# Substitutions in a nanobody designed against a PIN-family toxin

The starting design was a 121-residue nanobody (VHH) that set all three of its binding loops, or CDRs, against the target. That target was a putative PIN-family toxin component of a toxin-antitoxin system from unclassified Candidatus Altiarchaeales, possibly a single domain of it.

Target sequence: MKIVVLDTNILISATFWDGNESKLIEKVEEENVVMVTSPEILDEFRRTLAKDRFPLTSEEIDDTVSRMSLLAMIIHPQTKVNVVKDDLEDNKFLECALDAGADFIVSGDRHLLDLKIFKGIKIVKCKKFLEIFGN

Starting nanobody: EVQLVESGGGTVQPGGSLRLSCEVSGTDVSKLIAGWDRQAPGKQRELVATIDTKGGTGYADSVKGRFAISRDKDKNTVYLEMNNLKPEDTAVYYCDVVWFDYDTGQLLDSWGQGTQVTVSS

This is the structural model for those sequences.
């Protein structure tokens, strides 16, 4: 079973849109893919959901974050990584993926995608991940 | 290439009503999180109403019960119905939208040019 770390925009997309990102979350719900996350990633997800453009109450935000937390294996990364220099916040995805022994990071972020492979971890867009996993 | 054209602003007396329209081109309105912001002279811009991709809505406390946001898929348009208007509702109203771009994997946003609403006796 493949182990994956999702960037924040993938989580946001899966919450509000019916597309490739929500299909990936369905595979996690079906236990065909293992999602791993960290408190740092969940904190960013929560802060993004709290922006007023999203019509969510505090209770709905808490419920949404809790649902994603229950779908994921939560780890507390011990290894620090300073690979992405242009966006230091992106290193948390690498740290989570490395400590979890993840197979993939799924992201649309150019800084992460430009790495292509980090210590055996493949960095791909959601559409590419679904193609690799099988249609 | 997502473009927004606002209309429907104007001058009304207190207690009056207006409907703002935001015509969307370049995408299907049902794929957007849409909203209306307003900015009065000398004040910070504030979110007035929002509607998500599934029809969930949110309103600022100052307009709750008086304003209603909706969208029409056939006309590809977002509406703001404003009822029982008060002088403090005087502002430039902006349509704003957020969508997810599959190609870049990014949340993108766009803003309209604004339409003036003036409530005065």
């Amino acid at each position: 079973m493949k182990i994956v770390v999702l960037d924040t925009n993938i989580l946001i997309s899966a919450t509000f849109w019916d597309g490739n990102e929500s299909k990936l979350i369905e595979k996690v719900e079906e236990e065909n893919v293992v999602m791993v996350t960290s408190p740092e990633i969940l904190d960013e997800f929560r802060r993004t959901l709290a922006k007023d453009r999203f019509p969510l109450t505090s209770e709905e935000i808490d419920d949404t974050v809790s649902r994603m937390s229950l779908l994921a294996m939560i780890i507390h990364p011990q290894t620090k990584v300073n690979v992405v220099k242009d966006d230091l916040e992106d290193n948390k995805f690498l740290e989570c993926a490395l400590d979890a022994g993840a197979d993939f990071i799924v992201s649309g972020d150019r800084h992460l995608l430009d790495l292509k492979i980090f210590k055996g971890i493949k960095i791909v867009k959601c559409k590419k991940f679904l193609e690799i996993f099988g249609n | 290439e997502v473009q927004l054209v606002e209309s429907g602003g104007g001058t009304v007396q207190p207690g009056g009503s207006l409907r703002l329209s935001c015509e969307v081109s370049g995408t299907d309105v049902s794929k957007l999180i849409a909203g209306w912001d307003r900015q009065a002279p000398g004040k910070q811009r504030e979110l007035v109403a929002t509607i998500d991709t599934k029809g969930g809505t949110g309103y600022a406390d100052s307009v709750k019960g008086r304003f209603a946001i909706s969208r029409d898929k056939d006309k590809n348009t977002v509406y703001l119905e404003m009822n029982n208007l008060k002088p403090e509702d005087t502002a430039v109203y902006y349509c704003d939208v957020v969508w997810f771009d599959y190609d870049t994997g990014q949340l993108l946003d766009s803003w309209g040019q604004g339409t003036q609403v003036t409530v005065s006796s």

Residues are numbered sequentially along each chain, without an antibody numbering scheme. Every structure and outcome here was computed, and none was measured in a laboratory.

In CDR1, Ile33 lay against target Phe16, Trp17, Arg53 and Phe54. In CDR2, Thr50 and Thr53 hydrogen-bonded to the backbones of target Arg53 and Phe16, respectively. CDR3 placed Phe100 and Leu107 against target Asn9 and Trp17, while framework Leu47 met target Asp52.

Each variant carried one substitution and was compared with the parent sequence, meaning the best design up to that point.

## Leu107→Thr

Leu107, in CDR3, rested against target Asn9, Ile12 and Trp17. When it became threonine, predicted affinity fell, and leucine was kept.

Threonine only grazed those three residues, and binder Thr50 lost its hydrogen bond to the backbone of target Arg53. The shorter, more polar side chain probably could not cover this largely nonpolar patch.

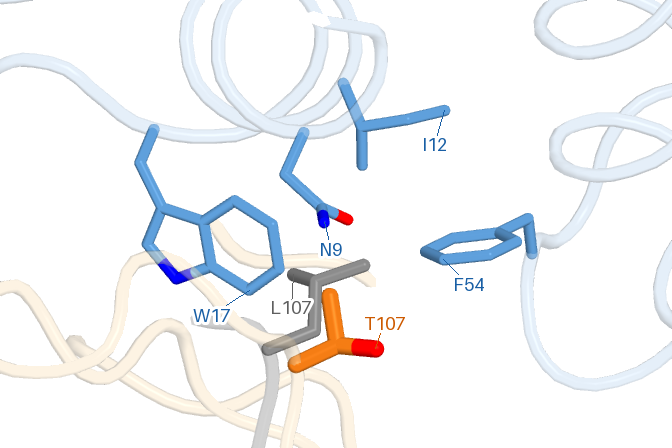
Leu107→Thr, with the old side chain in gray, the new one in orange, and target Asn9, Ile12, Trp17 and Phe54 in blue. Dashes in these pictures mark polar contacts in a single prediction; the description keeps to bonds found in a majority of the models.

## Leu107→Asp

The same leucine, next to target Asn9, Ile12 and Trp17, was changed to aspartate. Predicted binding was greatly reduced, and the variant was set aside.

No reliable arrangement of the complex emerged, so its contacts are unknown. Aspartate resembles leucine in outline, but burying its charge against nonpolar side chains would plausibly be costly.

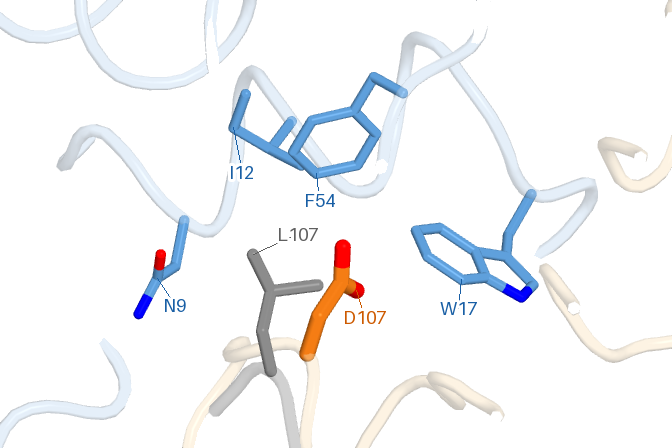
Leu107→Asp laid onto the parent's pose, with target Asn9, Ile12, Trp17 and Phe54.

## Thr53→Arg

In CDR2, Thr53 hydrogen-bonded to the backbone of target Phe16 and leaned on target Trp17. Replacing it with arginine was predicted to be very harmful, so threonine stayed.

The nanobody could not be placed with confidence. One possibility is that a site so near the target backbone suits a compact hydroxyl-bearing residue and has no room for a long, charged one.

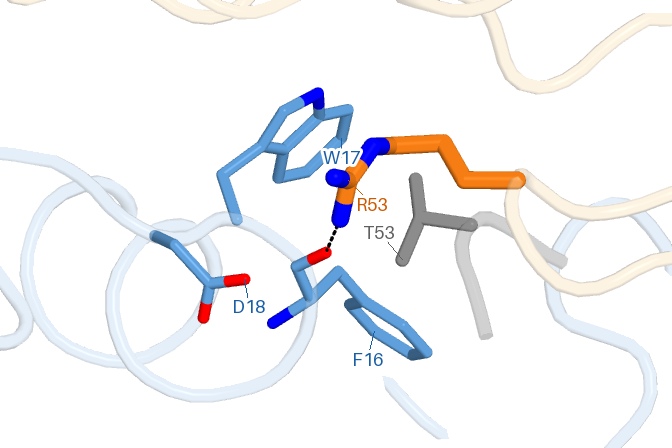
Thr53→Arg beside target Phe16, Trp17 and Asp18.

## Tyr102→Trp

Tyr102, in CDR3, lay over target Gly19 and Glu21. With tryptophan there, predicted binding was essentially unchanged, and the parent sequence was retained.

The larger ring contacted target Trp17 and hydrogen-bonded to target Glu21, apparently exchanging one set of interactions for another of similar worth.

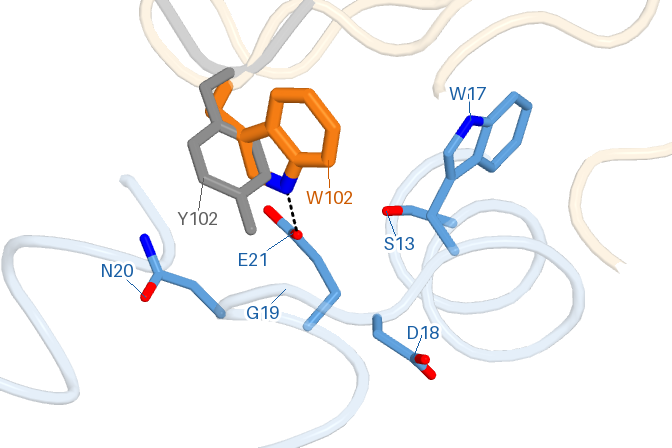
Tyr102→Trp with target Ser13 and Trp17 through Glu21.

## Ile33→Leu

Ile33, in CDR1, sat among target Phe16, Trp17, Arg53 and Phe54. Substituting its isomer leucine lowered predicted affinity, and the change was dropped.

Leucine kept the three aromatic contacts but lost target Arg53, which binder Asp109 now touched. Binder Leu47 and Asp52 lost packing contacts, and binder Thr50 lost its hydrogen bond. Moving the side-chain branch by one carbon may have shifted how the neighboring surface fitted.

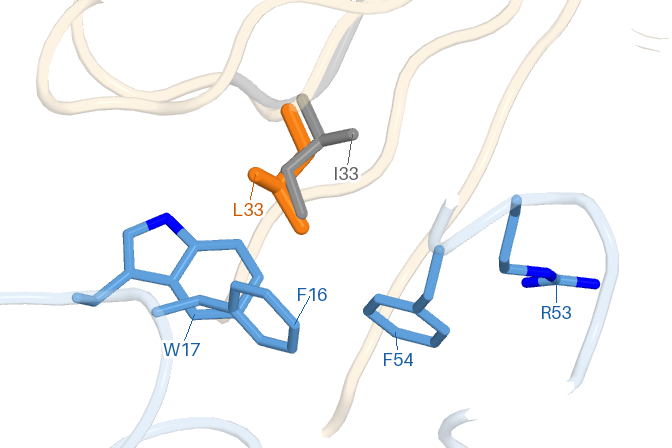
Ile33→Leu among target Phe16, Trp17, Arg53 and Phe54.

## Lys54→Arg

Lys54, in CDR2, made only glancing contact with target Thr15 and Phe16. With arginine in its place, predicted affinity rose, and this variant became the parent sequence.

Arg54 settled against target Phe16, as did binder Asp52. Both lysine and arginine are positive, so shape is the likelier explanation: arginine's flat guanidinium group offers an aromatic ring a broader surface.

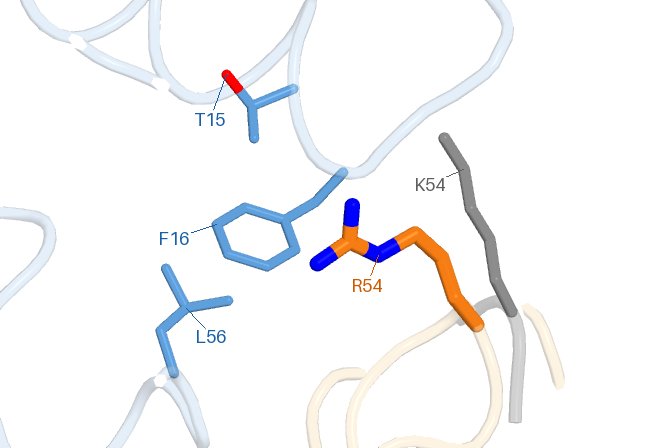
Lys54→Arg near target Thr15, Phe16 and Leu56.

## Lys31→Ser

Lys31, in CDR1, hydrogen-bonded through its backbone to target Trp17. Shortening it to serine was predicted to be harmless but offered no clear gain, so lysine remained.

Serine made the same bond. Because that interaction used the binder's main chain, the side chain probably mattered little.

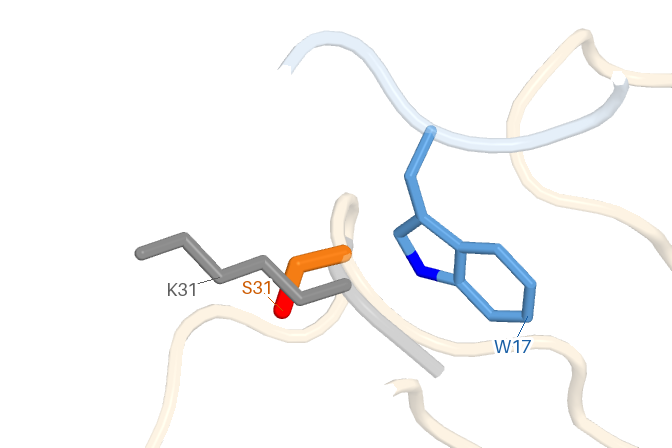
Lys31→Ser next to target Trp17.

## Tyr102→Trp, revisited

Binder Tyr102, still against target Gly19 and Glu21, was changed to tryptophan in the parent sequence carrying Arg54. Predicted affinity held about level, and tyrosine was retained.

This time the ring lay on target Gly19 and Asn20. Two different placements without a gain suggest that extra aromatic surface had little to offer here.

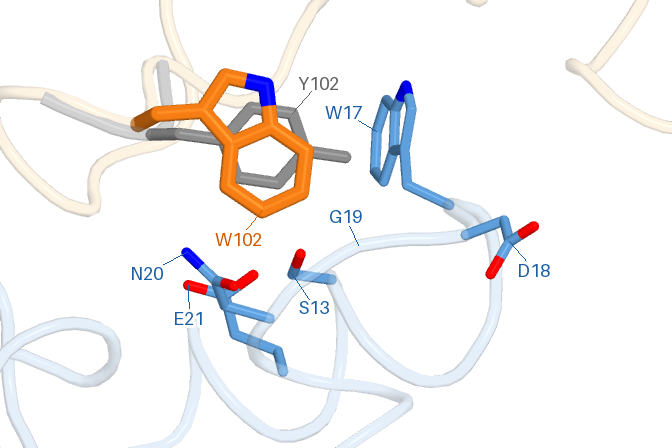
Tyr102→Trp alongside target Ser13 and Trp17 through Glu21.

## Ile33→Leu, revisited

Binder Ile33 now contacted target Phe16, Trp17 and Phe54, and leucine was tried in this setting. Predicted affinity fell sharply, leaving isoleucine in place.

Leucine touched all three and added target Pro55, while binder Arg54 gained a salt bridge to target Asp18. However, the binder's Thr50 hydrogen bond disappeared, and its Asp52 came away from target Phe16 and Pro55. Both leucine variants disturbed these two CDR2 residues, suggesting that isoleucine's shape helped seat that loop.

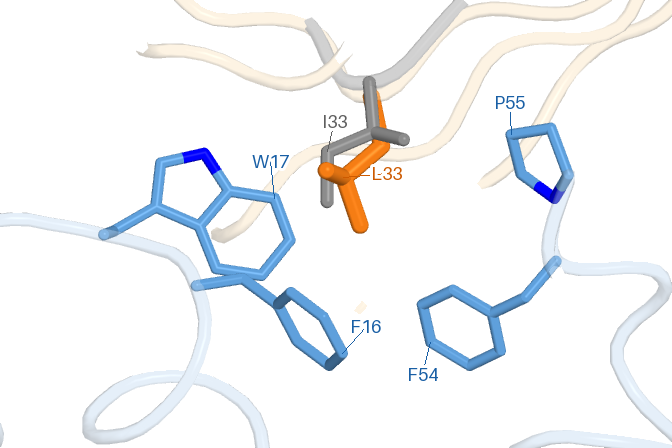
Ile33→Leu with target Phe16, Trp17, Phe54 and Pro55, the old binder laid onto the new pose.

## Gly58→Pro

Gly58, in CDR2, just brushed target Pro55. A proline at this position strongly reduced predicted binding and was not adopted.

The new ring pressed against target Pro55, but binder Leu47 left target Asp52, binder Asp52 left target Phe16, and binder Thr50 lost its hydrogen bond. Proline restricts the backbone far more than glycine and may have forced a poorer overall fit.

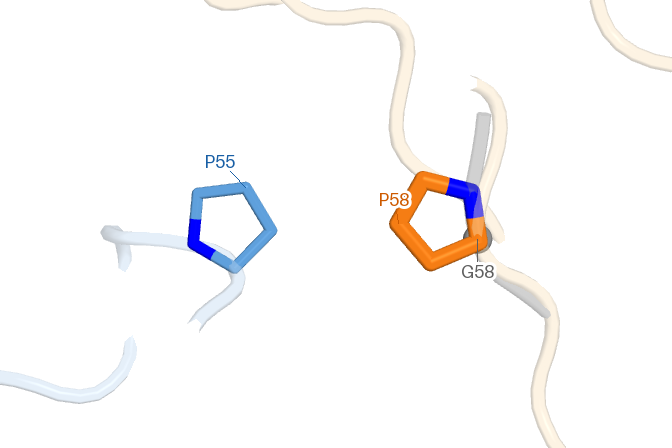
Gly58→Pro with target Pro55, the old binder laid onto the new pose.

## Thr104→Ser

Thr104, in CDR3, lay at the fringe of target Gly108 and Lys125. Trimming it to serine was predicted to be helpful, and the substitution joined Arg54 in the parent sequence.

Serine's own contacts were just as faint, though binder Thr50 gained packing against target Arg53. Removing a methyl group may have let the nanobody settle differently, but the local contacts do not explain the result.

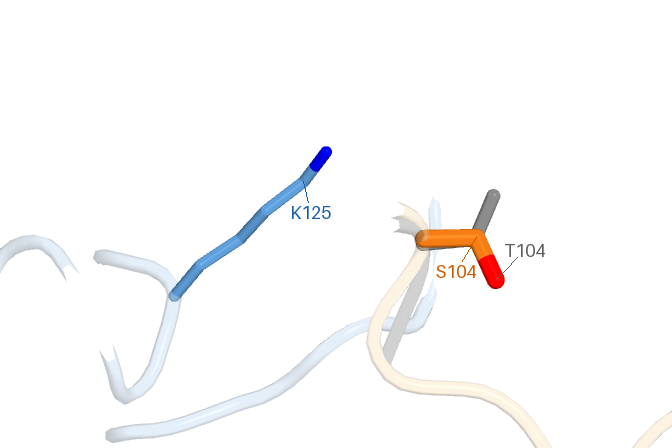
Thr104→Ser near target Lys125.

## Leu107→Tyr

Binder Leu107, on target Asn9, Ile12 and Trp17, was enlarged to tyrosine. Predicted affinity dropped steeply, and leucine was kept.

Tyrosine held target Asn9 and Ile12, reached Thr48 and Phe54, and hydrogen-bonded to Lys51, but gave up Trp17. Despite further new contacts elsewhere, target Arg53 lost its packing with binder Ile33 and Leu47 and its bond to binder Thr50. Together with the threonine and aspartate variants, this suggests a site suited to a medium-sized nonpolar residue.

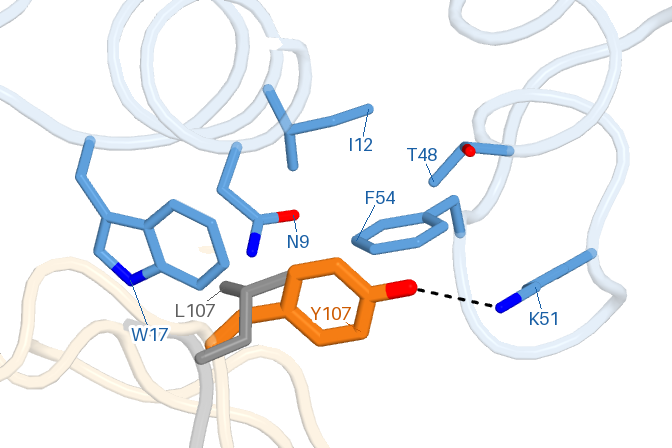
Leu107→Tyr among target Asn9, Ile12, Trp17, Thr48, Lys51 and Phe54.

## Thr57→Val

Thr57, in CDR2, scarcely reached target Pro55. Exchanging it for valine left predicted binding about the same, so the parent sequence stood.

Valine was equally peripheral, although binder Thr50 lost its packing against target Arg53. Swapping a hydroxyl for a methyl group probably meant little at this edge of the interface.

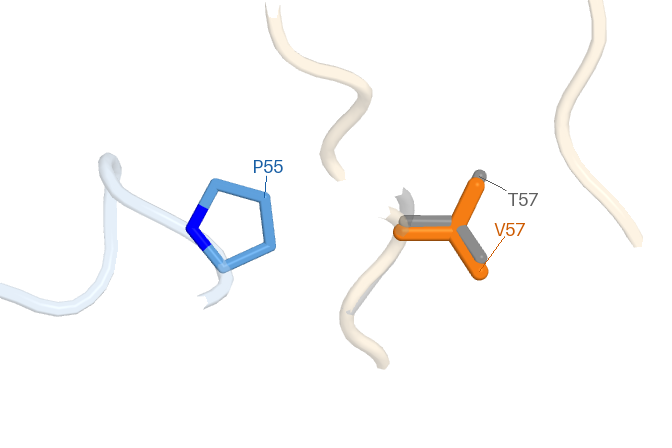
Thr57→Val beside target Pro55.

## Arg54→Lys

Binder Arg54, lying against target Phe16, was returned to lysine. The reversal was predicted to be harmful, and arginine stayed.

Lysine hydrogen-bonded to the backbone of target Thr15 but no longer covered Phe16. Arginine was thus preferred in two backgrounds, supporting the inference that its contact with the ring mattered.

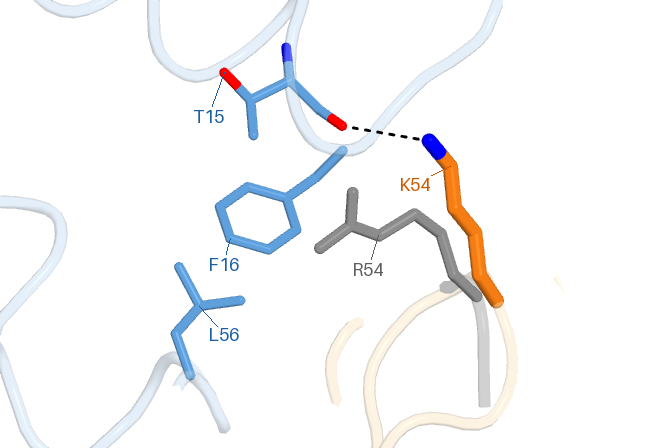
Arg54→Lys near target Thr15, Phe16 and Leu56.

## Asp52→Gly

The binder's Asp52, in CDR2, touched target Phe16 and Pro55. Predicted affinity fell when it became glycine, and the variant was discarded.

Glycine kept only a trace of contact with target Pro55, and binder Ile33 lost target Arg53. Binder Arg54 formed a salt bridge with target Asp18, but this apparently could not make up for the missing packing.

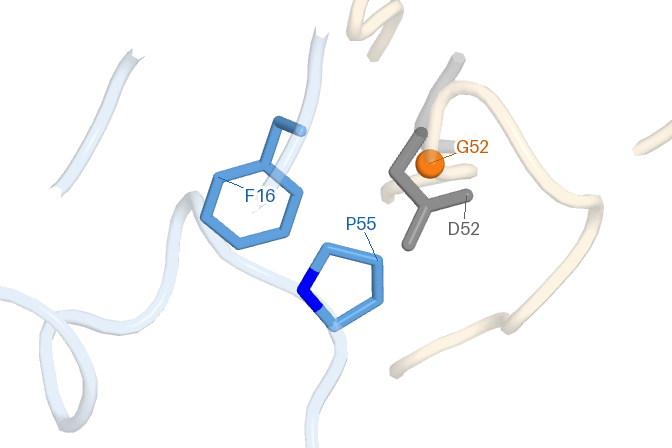
Binder Asp52→Gly with target Phe16 and Pro55.

## Gly105→Ile

Gly105, in CDR3, lightly touched target Asn9 and Gly108. Introducing isoleucine greatly reduced predicted binding, so glycine remained.

Isoleucine lay against target Gly108 and Lys125, and binder Thr53 gained packing with target Phe16. Meanwhile, binder Ile33, Leu47 and Thr50 all lost packing with target Arg53. Added bulk or lost loop flexibility may have tilted the nanobody away from that residue.

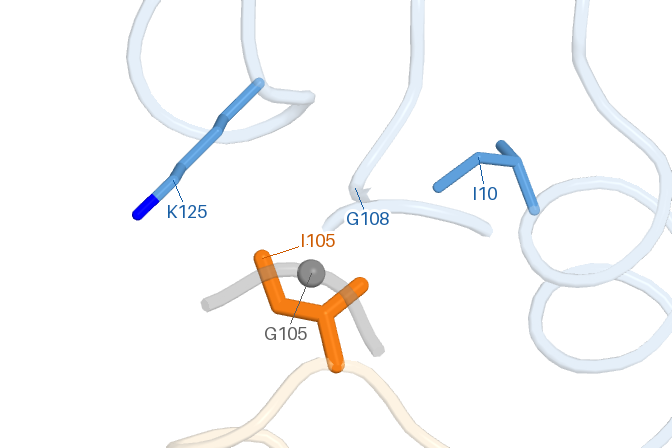
Gly105→Ile beside target Ile10, Gly108 and Lys125.

## Gly35→Met

Gly35, in CDR1, was in marginal contact with target Arg53. With methionine there, predicted affinity fell, and the substitution was not carried forward.

Methionine reached target Arg53, but that arginine lost its packing with binder Ile33 and Leu47 and a salt bridge with binder Asp96. The space left by glycine was probably room that the arginine needed.

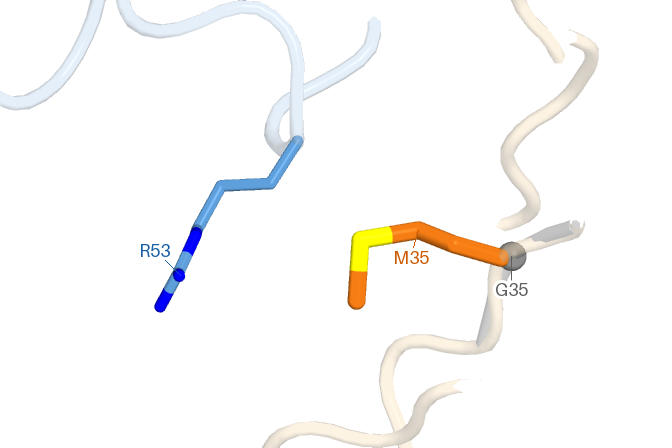
Gly35→Met next to target Arg53.

## Tyr102→Glu

Binder Tyr102, resting on target Gly19 and Glu21, was replaced with glutamate. Predicted binding improved, and this variant became the parent sequence.

Glutamate nestled against target Asn20 and hydrogen-bonded to both its backbone and its side chain. Neither tyrosine nor tryptophan had made these bonds, which presumably outweighed the repulsion from nearby target Glu21.

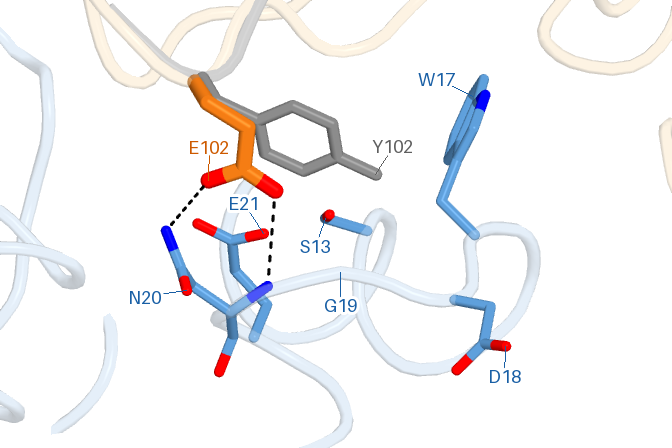
Tyr102→Glu with target Ser13 and Trp17 through Glu21.

## The resulting design

The best design combined Lys54→Arg, Thr104→Ser and Tyr102→Glu. Its predicted binding was much improved over the start, and its interface was modelled with confidence.

Final nanobody: EVQLVESGGGTVQPGGSLRLSCEVSGTDVSKLIAGWDRQAPGKQRELVATIDTRGGTGYADSVKGRFAISRDKDKNTVYLEMNNLKPEDTAVYYCDVVWFDEDSGQLLDSWGQGTQVTVSS

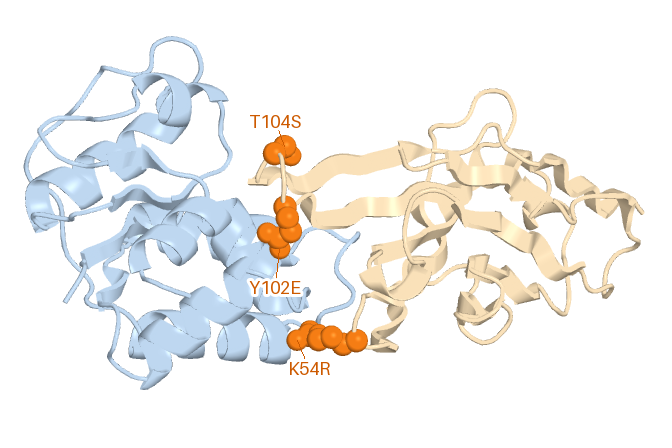
The final complex, with the target in pale blue, the binder in pale orange, and the side chains that differ from the start as orange spheres.

## What this target wants from a binder

The predictions favored closely fitted cover for target Phe16 and Trp17. On the binder, that meant isoleucine at 33, leucine at 107, a compact hydrogen-bonding threonine at 53, and aspartate at 52 with arginine at 54 against the phenylalanine. Binder Phe100 also covered target Trp17, but was never varied.

At binder position 102, the predictions preferred a hydrogen-bond acceptor for target Asn20 over a larger ring. Serine was favored at 104 for unclear reasons, while positions 31 and 57 tolerated the one substitution tried at each.

The predictions disfavored a smaller polar, charged or bulky aromatic residue at binder position 107, and each replacement tried for binder Gly35, Gly58 and Gly105. They also favored leaving the fit around target Arg53 intact: predicted affinity fell whenever binder Thr50 lost its hydrogen bond to that residue's backbone. A new contact was often accompanied by losses elsewhere, so each substitution is best judged across the whole interface.